# Fitting a nanobody to a PIN domain protein

The surface this nanobody covers is mostly helical, with leucine, valine and alanine side chains lying among several arginines and stretches of loop. It belongs to a PIN domain-containing protein from Actinomycetes.

Target sequence: MSAYLLDTHVVLWLATDPERVPRALRDSLVGADALFVSAATGYEIAQKVRLGRLQHGGQVLARWTALLRSLLAEELPLSGEHMRTAGELDWEHRDPFDRMLVAQAQIDGLILVTADQRIRVFPEVTCADWA

Starting nanobody: QVQLQESGGGLVQAGGSLRLSCAASGSTYPINLMGWYRQAPGKEREFVAGILIIGSTKYADSVKGRFTISRDNDTVYLQMNSLKPEDTAVYYCAALSVLNPPPNGDDFYWGQGTQVTVSS

Predicted starting complex, target first:
């Protein structure tokens, strides 16, 4: 049984340039029981679009439901527990979005999909093999 | 603009098989999701099957185990086996491109539909 939480870059790559996701990982996602996109990803994309820092981001935001359909994915809300846990992680990494995703993956029992080595080496999160 | 060309519909006896195909053209961006919907007379259009560019599939419960969706680049196929009279409908090809949406604000591009009739 495998349920995956996609980090923001993976969401964007799958929607706009899926060849950037390694083939073996794509095969794993094809076999997954569920794919999830965090509400934190929605915030991160919206922030980057507002700041002029994300190619295609405005199109993705304008058509959020189409994005989720394009991944056969469900959006997950963040609870107060997720947010407090993210703030409390015993981890030197300061990026709030990464902390939120790690906390959500822990609490909801999800496998996090990310290329970011700082996340992948954190012992309190389970990440998909990036290959 | 994405154009969809469907083929493969027809009349078949119950228990028989048909294979639908749909080729998409005119897209400079990925077509993230292709699939099939159907509409029987007097009913609303309903989802049948979908397939992502990466290969993930989803099926309506009513067709699971009998229908198989597959995809080769921007051509999608629906193998329909063990057909029943209740499968009689117009079948519509659907395509979704996140970066190249239809101008009318719909999420999907649609084909013109192909009739499938299953006689008892």
């Amino acid at each position: 049984m495998s349920a995956y939480l996609l980090d923001t870059h993976v969401v964007l790559w799958l929607a706009t340039d899926p060849e950037r996701v390694p083939r073996a990982l794509r095969d794993s996602l094809v076999g997954a029981d569920a794919l999830f996109v965090s509400a934190a990803t929605g915030y991160e994309i919206a922030q980057k679009v507002r700041l002029g820092r994300l190619q295609h981001g405005g199109q993705v935001l304008a058509r959020w439901t189409a994005l989720l359909r394009s991944l056969l994915a469900e959006e997950l809300p963040l609870s107060g527990e997720h947010m407090r846990t993210a703030g409390e992680l015993d981890w030197e990494h300061r990026d709030p979005f990464d902390r939120m995703l790690v906390a959500q993956a822990q609490i909801d029992g999800l496998i996090l999909v990310t290329a970011d080595q700082r996340i992948r080496v954190f012992p309190e999160v389970t990440c998909a093999d990036w290959a | 603009q994405v154009q969809l060309q469907e083929s493969g519909g027809g009349l078949v006896q119950a228990g028989g098989s048909l294979r639908l195909s749909c080729a998409a053209s005119g897209s400079t961006y990925p077509i993230n999701l292709m699939g099939w919907y159907r509409q029987a007379p007097g009913k609303e259009r309903e989802f049948v099957a979908g397939i992502l560019i990466i290969g993930s599939t989803k099926y309506a419960d009513s067709v699971k185990g009998r229908f198989t969706i597959s995809r080769d680049n921007d051509t999608v196929y629906l193998q329909m086996n063990s057909l029943k009279p209740e499968d009689t409908a117009v079948y519509y090809c659907a395509a979704l491109s996140v970066l190249n949406p239809p101008p009318n604000g719909d999420d999907f591009y649609w084909g013109q539909g192909t009739q499938v009739t299953v006689s008892s």

Every judgment about binding here rests on computed structures and interfaces, with no experiment behind it. Residues are numbered sequentially along each chain, without an antibody numbering scheme.

All three of the binder's complementarity-determining regions (CDRs) meet the target at the start. In CDR1, N32 hydrogen-bonds to the backbone of target A15. CDR2 lies against a patch that includes target L14, R26, V30 and L72, while CDR3 reaches target T16, H56, R63 and R69. Each mutant is made from the best design so far, called the incumbent, and is compared with it.

## 1. I54Q

The substitution I54Q is strongly disfavored by the calculation. In CDR2, I54 rests against target L14, R26 and V30, whereas with glutamine the model finds no reliable placement for the binder. A polar amide probably suits this largely hydrocarbon patch poorly. The starting design remains the incumbent.

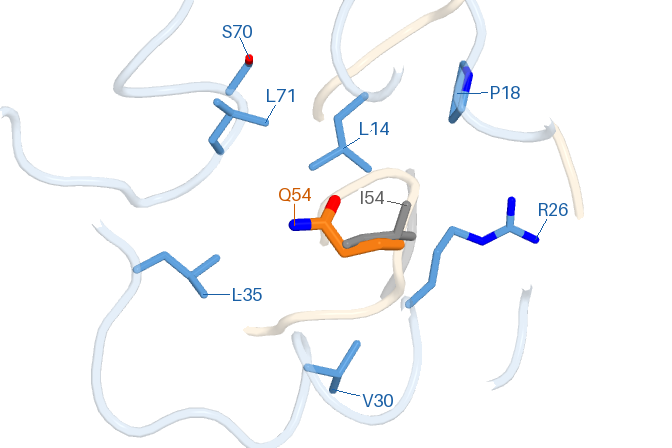
I54Q is shown near target L14, R26 and V30, with the old side chain gray, the new one orange and target residues blue. These views use one predicted model apiece and draw its polar contacts as dashes; the text follows the consensus of the predictions, so the two can differ.

## 2. T57Q

T57Q ranks about level with the incumbent and is not kept. Threonine and glutamine at this CDR2 position both only graze target L72, so the longer side chain seems to find nothing new to hold.

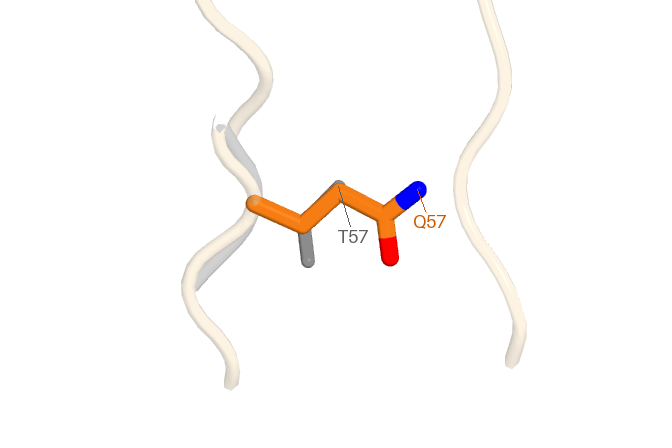
T57Q is shown with no target residue close enough to draw.

## 3. I54T

The I54T mutant is less likely to bind, by the model, and is set aside. Threonine keeps the contact with target R26 but loses those with target L14 and V30. It branches like isoleucine but is shorter and more polar. Together with the glutamine result, this suggests that the patch needs a nonpolar side chain of sufficient reach.

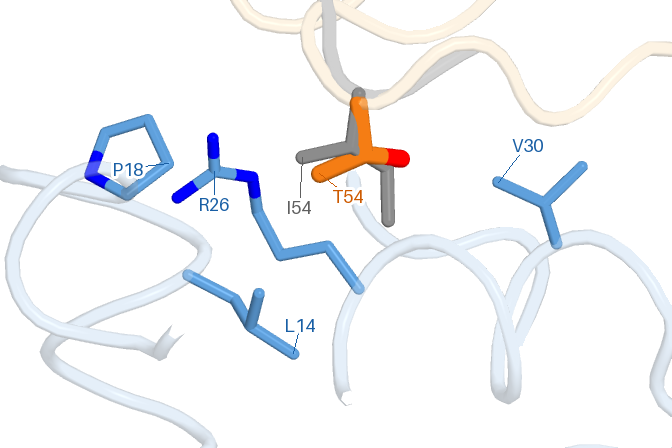
I54T is shown with target L14, P18, R26 and V30.

## 4. L99D

L99D is predicted to be severely damaging and is discarded. In CDR3, L99 lies against target T16 and H56 and makes a backbone hydrogen bond to target Q59. The aspartate mutant has no trustworthy modelled complex, so its contacts cannot be read. A plausible cause is the cost of stripping water from a charged group where leucine fits without that penalty.

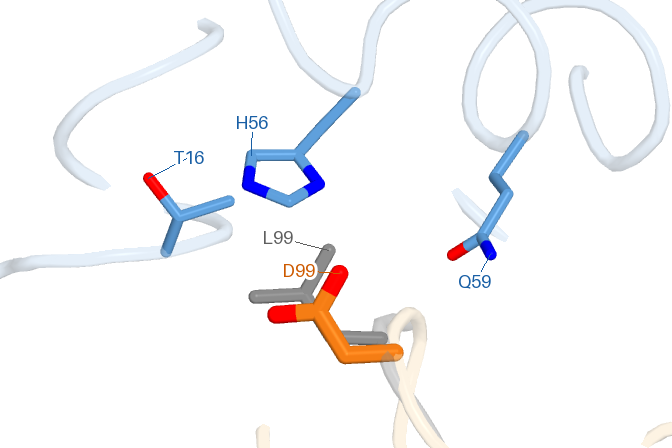
L99D is shown with target T16, H56 and Q59.

## 5. L52N

L52N is strongly favored by the calculation and becomes the incumbent. The CDR2 leucine leans on target S70, L71 and L72, while asparagine instead hydrogen-bonds to the backbone of target S70. Nearby, binder L33 gains packing against that serine as binder N32 loses it.

The likely lesson is that a small amide can satisfy a backbone polar group that leucine can only cover. Neighboring leucines do not necessarily make a site best suited to a hydrophobic partner.

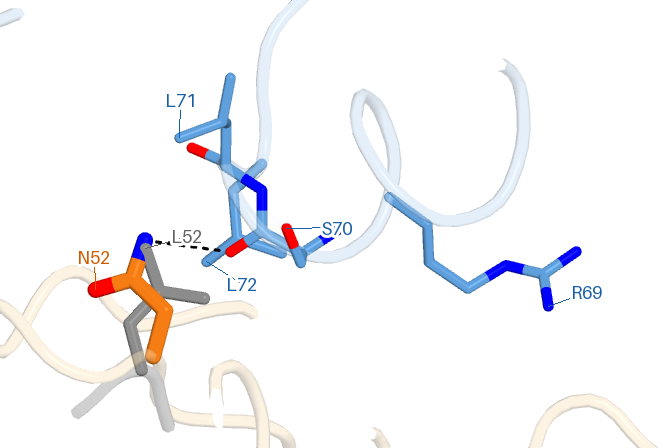
L52N is shown with target R69, S70, L71 and L72.

## 6. S56R

Adding S56R gives a mutant that ranks higher, so the incumbent now carries L52N/S56R. In CDR2, serine only brushes target L29, V30 and L72. Arginine hydrogen-bonds to the backbones of target L29, A32 and L72 and lies against target V30, L35 and L72. Binder N32, L33 and L96 also gain packing against target S70, L72 and R69, respectively.

Both parts of arginine probably help, with the hydrocarbon stem covering nonpolar side chains and the guanidinium tip donating hydrogen bonds to carbonyls.

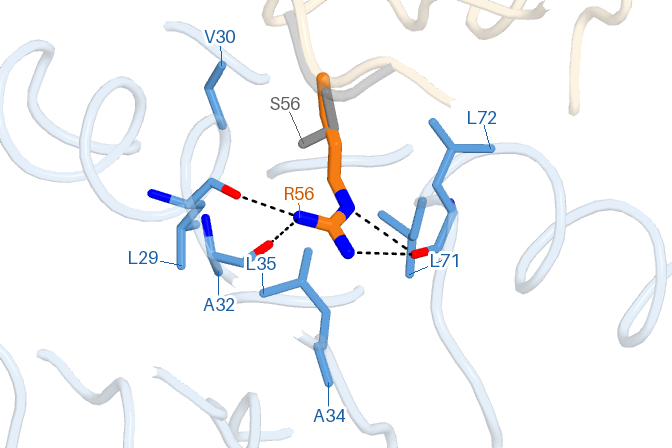
S56R is shown with target residues including L29, V30, A32, L35 and L72.

## 7. P101Q

P101Q is predicted to be tolerated, with no gain that would displace the incumbent. Proline and glutamine at this CDR3 position both sit against target R63, so the contact does not appear to need the ring.

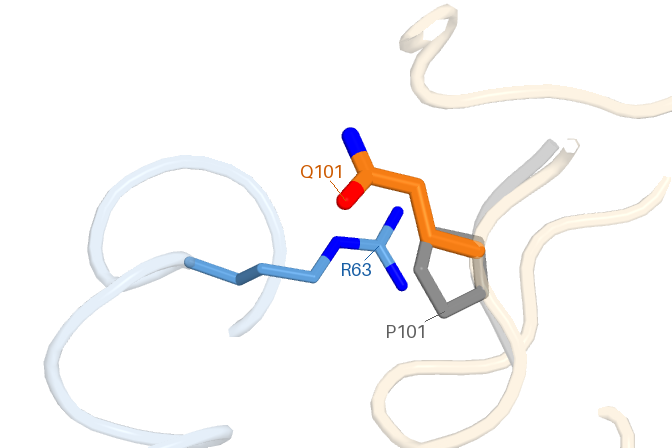
P101Q is shown beside target R63.

## 8. S97P

With S97P the ranking hardly moves, and serine stays. This CDR3 position makes a backbone hydrogen bond to target R63 with either residue, which may explain why the side chain matters little. Binder N32 loses its packing against target S70 at no evident cost.

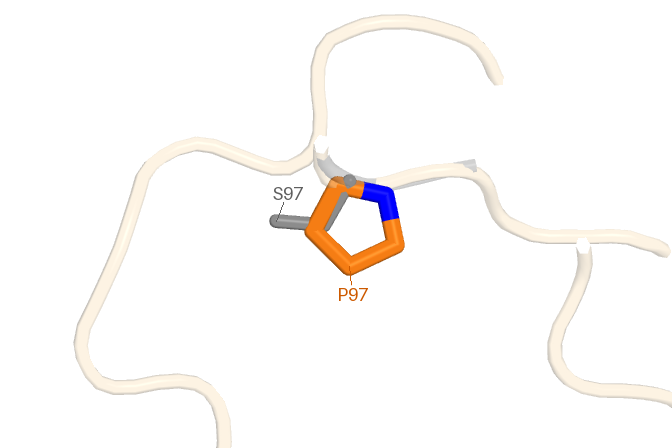
S97P is shown without target residues, as none is near enough to draw.

## 9. D107E

The calculation is indifferent to D107E, which is not adopted. In CDR3, D107 forms salt bridges with target R63 and R69, touches target A66 and makes a backbone hydrogen bond to target R63. Glutamate gives up the salt bridge to target R63, keeps the rest and adds packing against target R69. Either the changes offset each other or that bridge contributes little.

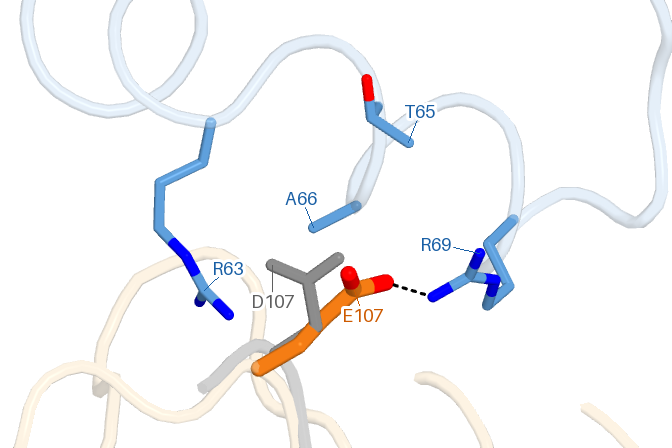
D107E is shown with target R63, T65, A66 and R69.

## 10. V98I

The V98I mutant is about as likely to bind as the incumbent, by the model, so valine remains. Isoleucine preserves this CDR3 position's backbone hydrogen bond to target R63 and adds contacts with target A66, L67 and S70. However, packing is lost between binder N32 and target S70, and between binder L96 and target R69. The extra bulk may simply redistribute contact.

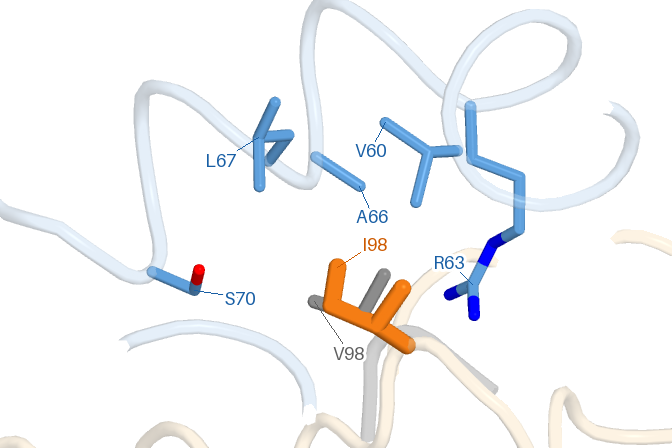
V98I is shown with target V60, R63, A66, L67 and S70.

## 11. P101A

P101A ranks alongside the incumbent and is not carried forward. Even alanine maintains proline's contact with target R63. With glutamine also tolerated, this position seems to accept a range of sizes and polarities.

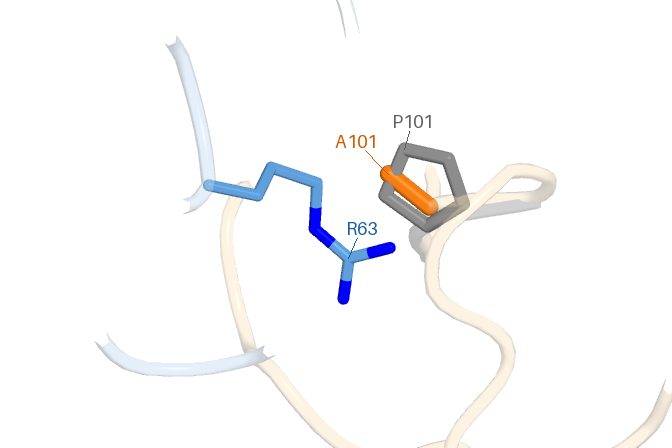
P101A is shown next to target R63.

## 12. P102L

P102L is neither favored nor disfavored by the calculation, and the incumbent stands. The CDR3 proline only skims target R63, and leucine makes no consistent contact with the target. A larger hydrophobic group presumably offers little without a surface to cover.

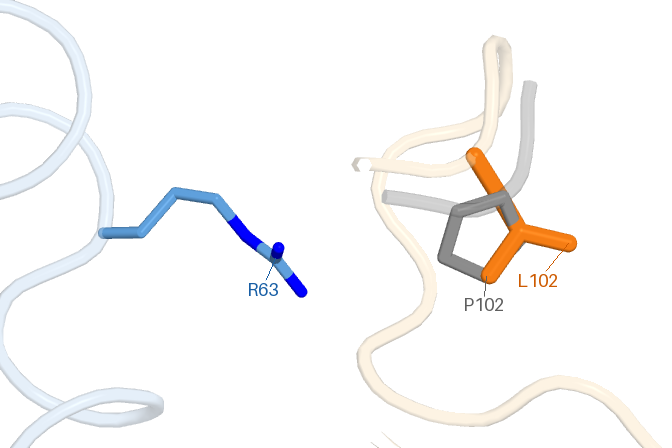
P102L is shown with target R63.

## 13. Y29F

Y29F leaves the ranking essentially unchanged and is not retained. In CDR1, tyrosine and phenylalanine each make only glancing contact with target H56, suggesting that the hydroxyl has little role at the interface.

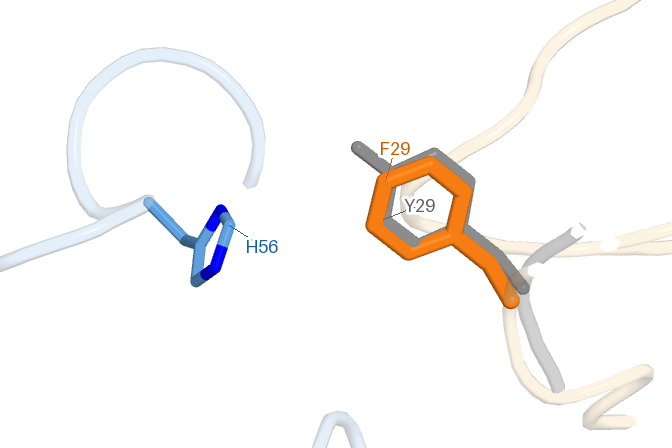
Y29F is shown near target H56.

## 14. D107F

D107F is predicted to be tolerated but does not replace the incumbent. Phenylalanine loses the salt bridges to target R63 and R69, keeps the backbone hydrogen bond to the former, and lies against target T65, A66 and R69. Binder L96 gains contact with target S70, while binder F108 loses it with target R69.

Aromatic packing may compensate for the missing charge. Surface salt bridges can also be worth less than they appear, because water already stabilizes the separated partners.

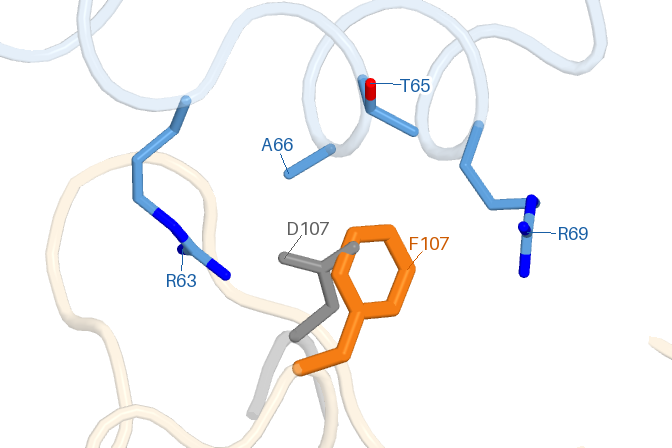
D107F is shown with target R63, T65, A66 and R69.

## 15. R56N

The R56N mutant ranks lower, and arginine stays. Asparagine retains the hydrogen bond to the backbone of target L29 and the contact with target V30. It loses the bonds to target A32 and L72 and the packing against target L35 and L72. Binder I54 also shifts its contact from target V30 to target L29. Like the original serine, asparagine seems too short to span this site.

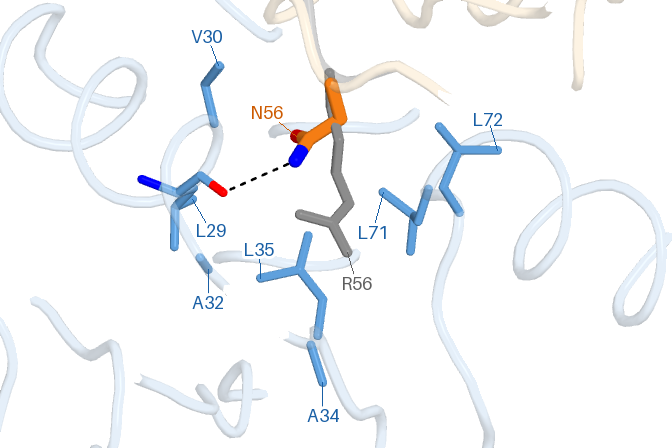
R56N is shown with target residues including L29, V30, A32, L35 and L72.

## 16. D106V

By the model, D106V makes binding neither more nor less likely, and it is left out. Aspartate and valine in this part of CDR3 both scarcely reach target R63, so removing the charge appears to sacrifice little.

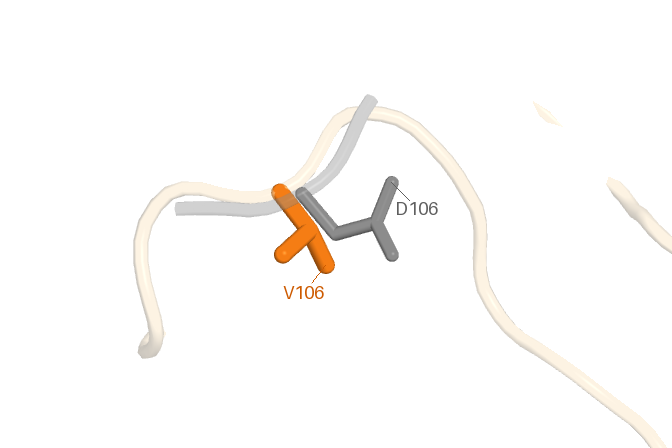
D106V is shown with no target residue within drawing distance.

## 17. F108Y

F108Y ranks about the same as the incumbent, which keeps phenylalanine. Either ring at this CDR3 position rests against target R69, and the added hydroxyl finds no new partner on the target.

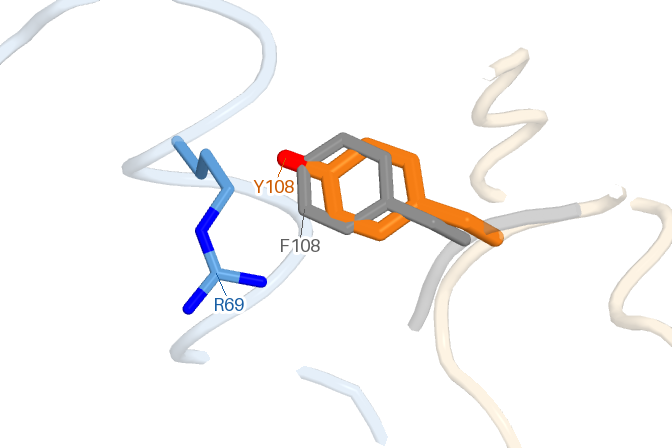
F108Y is shown beside target R69.

## 18. Y29L

The calculation treats Y29L as neutral, leaving the incumbent in place. Binder Y29 has only marginal contact with target H56, and leucine has no steady partner. Taken with the phenylalanine result, this suggests that neither hydroxyl nor ring contributes much here.

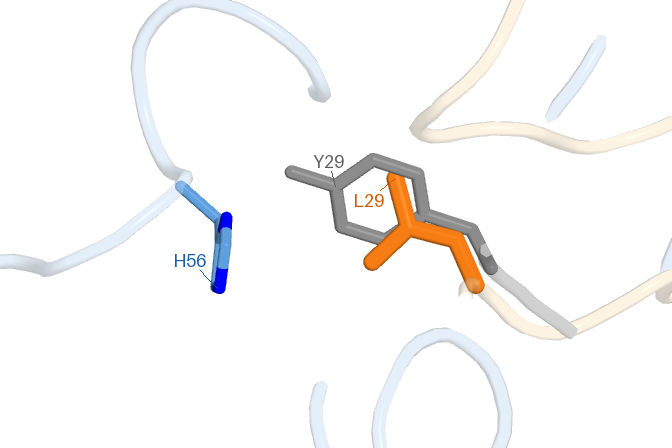
Y29L is shown with target H56.

## What this target wants from a binder

The best design overall is L52N/S56R. It ranks far higher than the starting nanobody, and its interface is predicted with confidence.

Final nanobody: QVQLQESGGGLVQAGGSLRLSCAASGSTYPINLMGWYRQAPGKEREFVAGINIIGRTKYADSVKGRFTISRDNDTVYLQMNSLKPEDTAVYYCAALSVLNPPPNGDDFYWGQGTQVTVSS

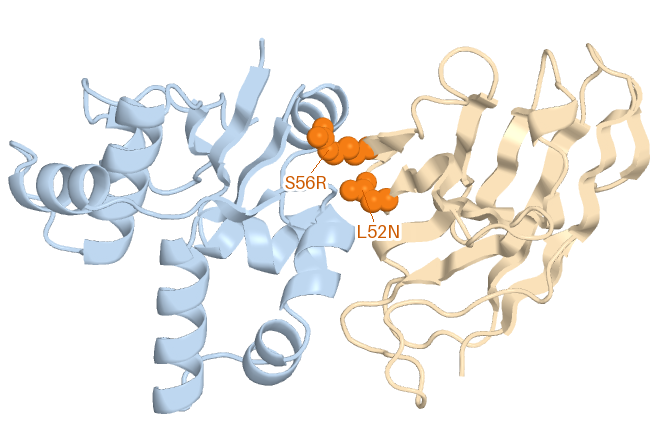
The whole final complex is shown with the target pale blue, the binder pale orange and the side chains changed by L52N/S56R as orange spheres.

The predictions favor a CDR2 that matches both the backbone and the side chains of the target. At binder position 52 they prefer asparagine, whose small amide can bond to the backbone of target S70. At 54 they prefer nonpolar isoleucine against target L14, R26 and V30. At 56 they prefer arginine, a long hydrogen-bond donor that reaches the backbones of target L29, A32 and L72.

In CDR3, the predictions favor keeping hydrophobic L99 against target T16, H56 and Q59, although aspartate is the only alternative tried. Binder positions 97, 98 and 107 hold target R63 through backbone hydrogen bonds that survive each substitution made there, and the charge at 107 appears replaceable. Binder positions 29, 57, 101, 102, 106 and 108 accept the tested substitutions without benefit.

The changes to avoid, by these predictions, are a polar side chain at binder position 54, a negative charge at 99, a short side chain at 56 and a return to leucine at 52.